A minibinder against a DinB family protein

A tryptophan on a proline-rich loop is the landmark of this site on the target, a DinB family protein. A second loop, bearing a histidine and an aspartate, and several helices complete the surface offered to a helical minibinder of 66 residues. All structures and binding outcomes here are computational estimates, and none has been measured.

Target sequence: MEGGPMPTLVNQEAHGDEAGALLGFLDAQRGAVRRTLHGLTDEQAALKPSASELSLFGVLKHVAEVELGWVEDAKQVPHSIPRDHSNYHLSFEPEEGRATVKDVLAFWDEAAAETEKFIRSLPDLNGTFPLPPAPWFPKGSVRSMRFLLLTLIQEFARHAGHADIVRETIDGKTAFELIDAAAAGR

Starting binder: SSREKLNEFDTAFIYIFHHGDPELMEKYDEIVEELEEYIDELDEDDENYEELKKLLKNFKKYVKML

Structure prediction before any mutation:
């Protein structure tokens, strides 16, 4: 699985396999984000070409942490990378061991593998996990494993769109050009 | 306690901005209004007053990036 081509588009429907279909869409969104880093130096990936704090490096690191955190919630285990309002900015910034595009890609590969292992271990996607106690969640609120995959797909697709625009702003390369480069230039 | 309120609003912050939970994102305005009201009634000498103000500032900062 790891080390093969990263899909950037869904090219085959997993008929009759809901988990396979959703994992395929999710994997395509991971690829859509990853392709925006293709051929860039770490200095280019760190550029913030608009007034926002959003860089390609920041998007990449953020989506990797989003995946890890949601899946840890679904497993009902403590977050291995705890975030709160005071350190949230670090989700977008270099940290020891996750300071380069290469390091963040490796980190995300590990998180993605754990997602697939966890989802494939389930009998179906109807199982649920609790949301943390907070006043704005109705009492007894849960999320299904189906919701988990759908929310990750939604989150990653939105950020892939942000990343496409950031990449185009840096060097003029468009999504179609990057899809071709990813397919050809391993 | 102000510590408990800080923890509750911090949970909302993380689920809105880090996780992108759609139910909490939909409640952004409600949550910020409640935080503002809580801070307005809180003693400025409260040990968590400044951190709650920072949290409010961060809610308003990061909503522009949703």
């Amino acid at each position: 699985m790891e080390g093969g081509p990263m899909p950037t588009l869904v090219n085959q429907e997993a008929h009759g396999d809901e988990a396979g279909a959703l994992l395929g869409f999710l994997d395509a969104q991971r690829g859509a984000v990853r392709r925006t880093l293709h051929g860039l130096t770490d200095e280019q990936a760190a550029l913030k070409p608009s007034a926002s704090e959003l860089s390609l490096f920041g998007v990449l690191k953020h989506v990797a942490e989003v995946e890890l955190g949601w899946v840890e919630d679904a497993k009902q285990v403590p977050h291995s990378i705890p975030r709160d309002h005071s350190n949230y900015h670090l989700s977008f910034e270099p940290e020891e061991g996750r300071a380069t595009v290469k390091d963040v890609l490796a980190f995300w590969d590990e998180a993605a593998a754990e997602t697939e292992k966890f989802i494939r271990s389930l009998p179906d996607l109807n199982g649920t996990f609790p949301l943390p106690p907070a006043p704005w969640f109705p009492k007894g609120s849960v999320r299904s494993m189906r919701f988990l995959l759908l929310t990750l797909i939604q989150e990653f697709a939105r950020h892939a769109g942000h990343a496409d625009i950031v990449r185009e702003t840096i060097d003029g390369k468009t999504a179609f050009e990057l899809i071709d480069a990813a397919a050809a230039g391993r | 306690s102000s510590r408990e309120k800080l923890n509750e609003f911090d949970t909302a912050f993380i689920y809105i901005f880090h996780h992108g939970d759609p139910e909490l994102m939909e409640k952004y305005d409600e949550i910020v209004e409640e935080l503002e009201e809580y801070i307005d009634e809180l003693d400025e000498d409260d040990e968590n007053y400044e951190e709650l103000k920072k949290l409010l500032k961060n809610f308003k900062k990061y909503v522009k990036m949703l």

The binder's first helix runs between the target's two loops, reaching both Trp136 and His85. Its second helix lies by Trp136 and its third by His85. Each mutant is compared with the parent sequence, meaning the best design so far.

The Asp21 to Arg variant of the binder is predicted to lose affinity. Asp21, in the loop after the first helix, forms a salt bridge with the target's Arg143 and rests against its Trp70 and Phe137. Arginine keeps Trp70 but loses the bridge, and placing one positive charge near another probably adds to the cost.

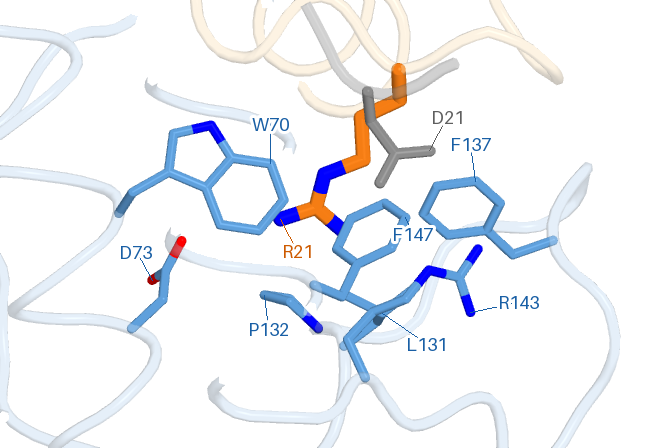
Asp21 to Arg near target Trp70, Phe137 and Arg143, with the old side chain gray, the new one orange and the target's residues blue. Each close-up shows one of several predicted models, with close polar atoms joined by dashes; a bond that most other predictions lack is treated as absent in the text.

Following Tyr15 to Phe, the modelled complex is about equally stable. This first-helix tyrosine lies against the target's Trp70, Pro132 and Phe137 and hydrogen bonds to its Asp73. Phenylalanine gives up that bond but keeps the packing and adds target Leu131, suggesting that the ring matters more than the hydroxyl. The parent keeps tyrosine.

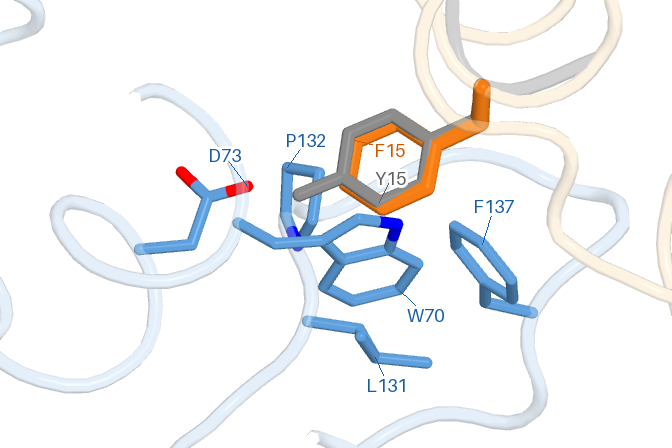
Tyr15 to Phe among target Trp70, Asp73, Leu131, Pro132 and Phe137.

Carrying Leu24 to Arg and Glu30 to Phe, the binder is expected to attach less firmly. Loop residue Leu24 covers the target's Phe137, while Glu30 in the second helix only grazes its Trp136. Neither replacement holds a steady contact. Losing the hydrophobic cover is a plausible cause, though either edit could be responsible.

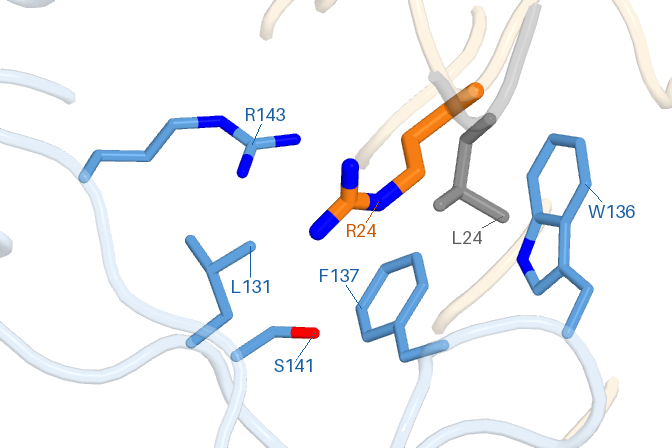
Leu24 to Arg near target Trp136, Phe137 and Arg143.

The Ala12 to Glu substitution reduces predicted affinity. Ala12 sits in the first helix against the target's Trp136. Glutamate reaches further, touching target Ala134 and Pro135 and bonding to the Trp136 backbone, but the binder's Glu8 and Phe9 lose their hold on that tryptophan. A long, charged side chain seems to crowd a snug spot.

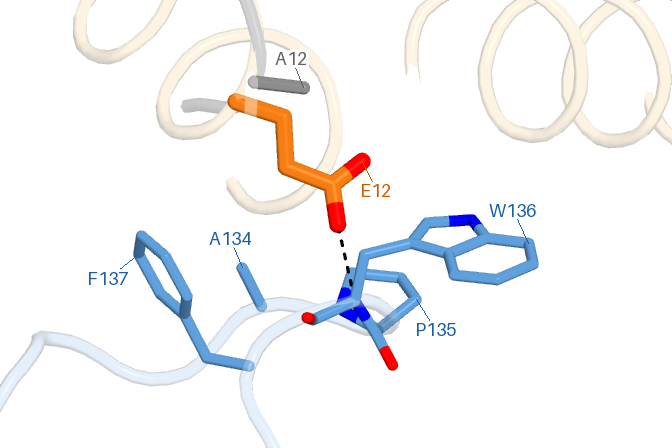
Ala12 to Glu beside target Ala134, Pro135 and Trp136.

With Asp10 to Asn, the binder appears in the model to bind more tightly. This first-helix aspartate hydrogen bonds to the target's His85 but sits close to its Asp84, a like charge. Asparagine is similar in shape and keeps the bond to the His85 backbone, so relief of repulsion is the likely benefit. This mutant becomes the parent sequence.

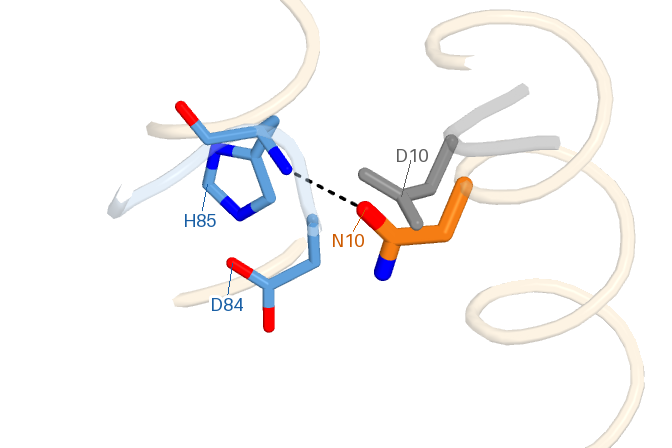
Asp10 to Asn beside target Asp84 and His85.

The variant with Tyr15 to Arg and His18 to Tyr, both in the first helix, loses predicted affinity. Arg15 forms a salt bridge with the target's Asp73 but abandons its Trp70, Leu131 and Phe137. Tyr18 gains a hydrogen bond to target Glu65 while leaving Val66. The new polar links apparently fail to repay the lost hydrophobic packing, and the parent stands.

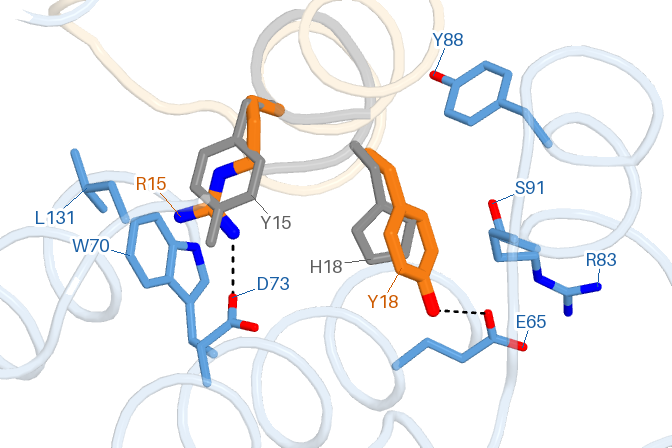
Tyr15 to Arg and His18 to Tyr near target Glu65, Trp70, Asp73 and Tyr88.

Following Tyr15 to Glu and Met65 to Lys, the computed complex is less stable. Glu15 loses the target's Trp70 and Leu131 and brings a negative charge up to its Asp73, which also loses a hydrogen bond from the binder's His19. Position 65, in the third helix, hardly meets the target with either side chain, so suspicion falls mainly on Glu15.

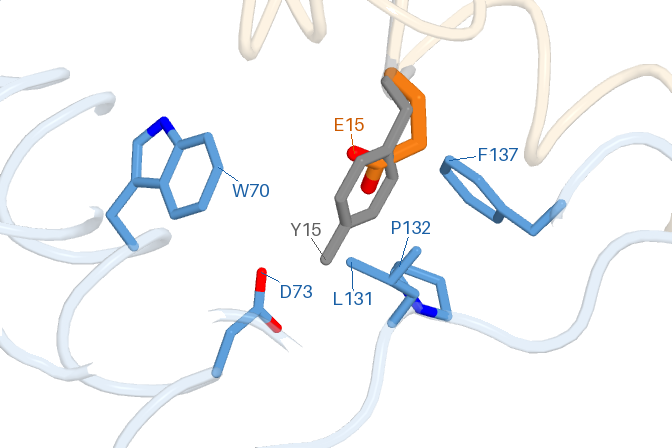
Tyr15 to Glu near target Trp70, Asp73, Pro132 and Phe137.

Carrying Asp21 to Gln and Asn58 to Ser, the binder is predicted to attach less firmly. Glutamine reduces the salt bridge with the target's Arg143 to a neutral hydrogen bond. In the third helix, the shorter serine touches target His85 but loses both hydrogen bonds that asparagine makes to it. Either loss could matter.

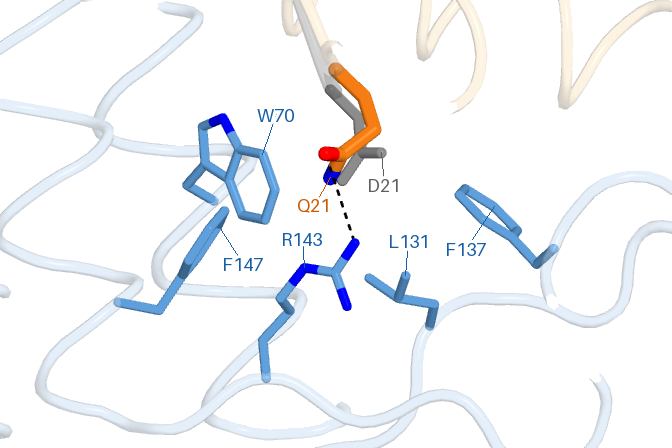
Asp21 to Gln near target Phe137, Arg143 and Phe147.

Substituting Glu30 to Leu and Tyr62 to Met reduces the expected affinity. Leu30, like glutamate, merely brushes the target's Trp136, and Met62 in the third helix still leans on its Tyr88. An aromatic ring may suit that neighbor better, but the contacts do not explain the result.

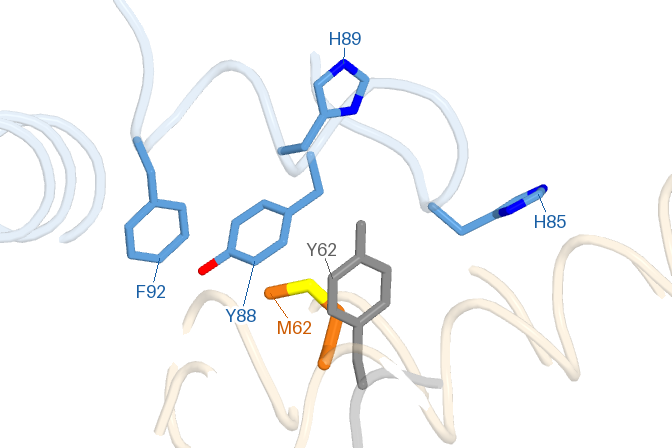
Tyr62 to Met near target Tyr88, His89 and Phe92.

With Asn10 to Asp and Glu34 to Ser, the modelled binder appears to bind less tightly. Aspartate restores the like charge beside the target's Asp84, already seen to be unfavorable. Ser34 in the second helix also drops glutamate's hydrogen bond to target Trp136, although that cost cannot be judged separately.

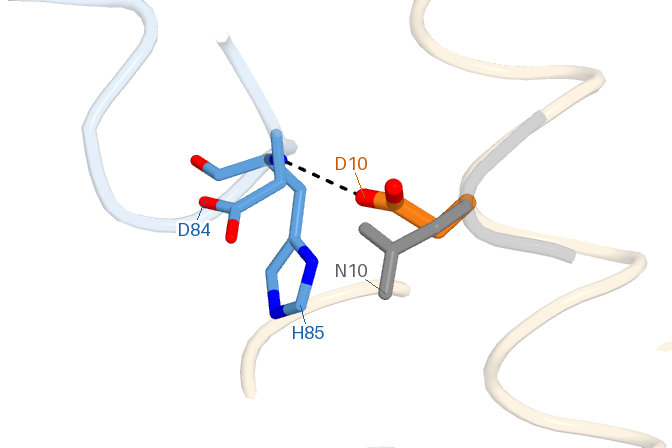
Asn10 to Asp beside target Asp84 and His85.

The variant with Glu51 to Asp and Lys54 to Leu is predicted to gain affinity. Both positions face the target's His85 from the third helix. The shorter Asp51 keeps the hydrogen bond and now also nestles against the histidine, while Leu54 offers it a nonpolar surface in place of a flexible, charged one. The binder's Leu6 joins them, suggesting a closer-fitting pocket. Both edits enter the parent sequence, with the credit undivided.

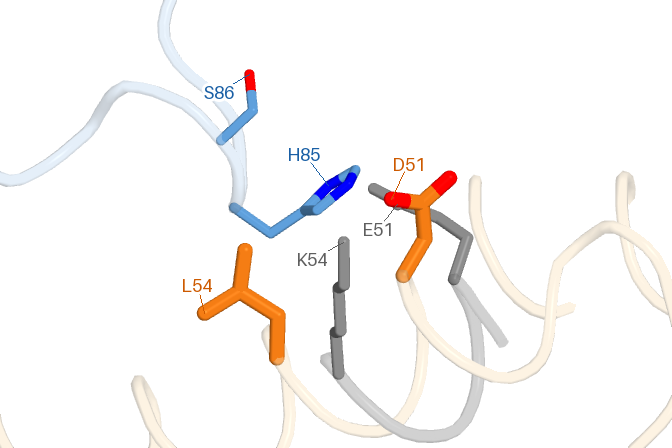
Glu51 to Asp and Lys54 to Leu beside target His85 and Ser86.

Following Leu6 to Phe and Leu55 to Thr, the predicted complex is less stable. These leucines, from the first and third helices, both press on the target's His85. Phe6 stays in contact, but the smaller Thr55 scarcely reaches, and the binder's Asn10 loses a hydrogen bond to the histidine. The pocket probably fits less well.

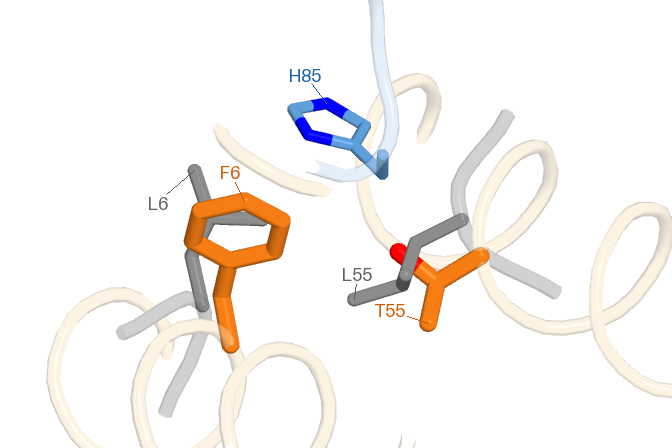
Leu6 to Phe and Leu55 to Thr around target His85.

Carrying Tyr15 to Met and Ile31 to Leu, the binder is computed to attach less firmly. Methionine retains the target's Pro132 and Phe137 but loses its Trp70, Leu131 and Asp73. Leu31, in the second helix, meets target Trp136 as isoleucine does. The missing ring is the likelier cause, though it is not tested alone.

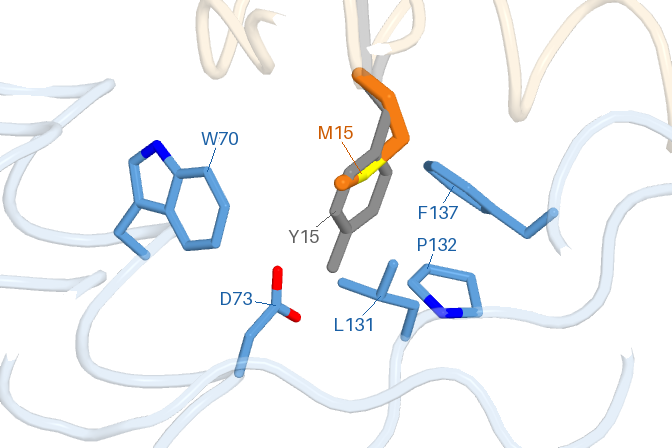
Tyr15 to Met among target Trp70, Asp73, Leu131, Pro132 and Phe137.

The paired first-helix substitutions Glu8 to Lys and Phe17 to Val enhance predicted affinity. Lys8 lies along the target's Pro135 and Trp136 just as glutamate does. Val17 gives up phenylalanine's packing and backbone hydrogen bond with target Tyr88, while the binder's His18 gains a bond to that tyrosine and its Thr11 reaches target Phe137. The helix may settle differently, but the contacts give no clear explanation. Both edits are carried forward.

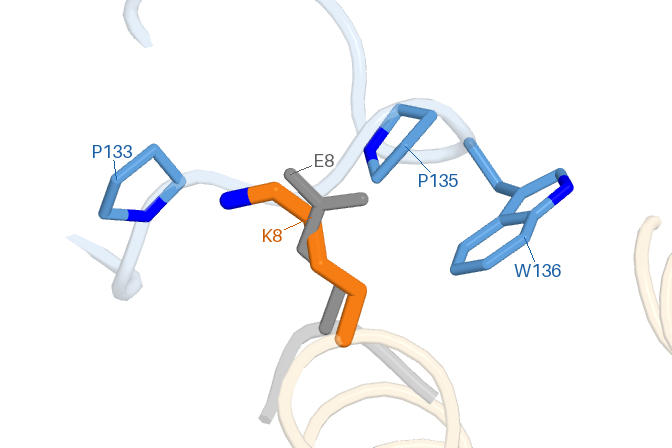
Glu8 to Lys beside target Pro133, Pro135 and Trp136.

With Leu24 to Met, the binder appears in the prediction to bind about as tightly. Methionine keeps the target's Phe137 and adds its Leu131 and Pro138, while the binder's Tyr15 loses its bond to target Asp73. Gains and losses may cancel, and the parent keeps leucine.

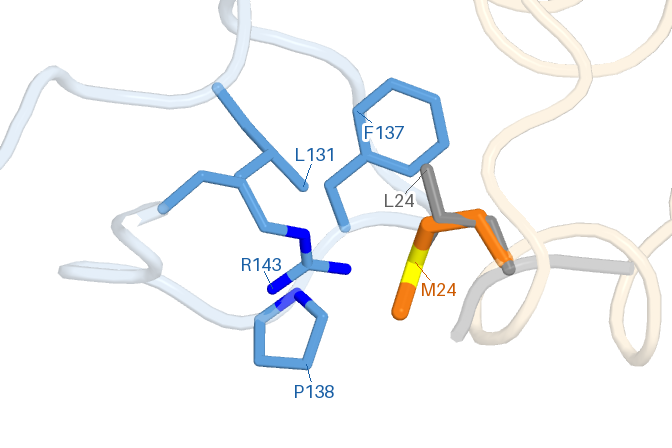
Leu24 to Met near target Leu131, Phe137 and Pro138.

The best design overall combines Glu8 to Lys, Asp10 to Asn, Phe17 to Val, Glu51 to Asp and Lys54 to Leu. It is predicted to bind far better than the starting binder, and its interface is modelled with confidence.

Final binder: SSREKLNKFNTAFIYIVHHGDPELMEKYDEIVEELEEYIDELDEDDENYEDLKLLLKNFKKYVKML

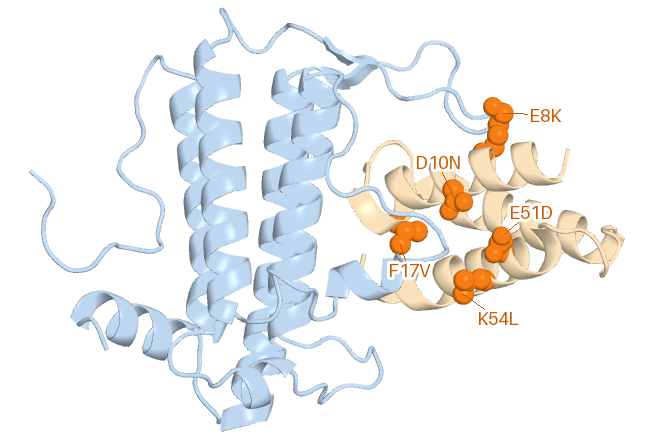
The whole final complex, with the target pale blue, the binder pale orange and the side chains that differ from the start as orange spheres.

On this target, the predictions favor enclosing His85 with binder leucines at 6, 54 and 55 and hydrogen-bonding groups at 10, 51 and 58. Position 10 does better neutral than acidic beside the target's Asp84. Around target Trp136, the favored design has a small Ala12 among Phe9, Ile31 and Glu34. The target's hydrophobic patch around Phe137 suits an aromatic ring at binder position 15 and leucine or methionine at 24, while its Arg143 suits an acid at 21. Lys8 and Val17 are supported only as a pair. The predictions argue against like charges near the target's Asp73, Asp84 or Arg143, a long acidic side chain at binder position 12, and trading hydrophobic packing for extra polar bonds.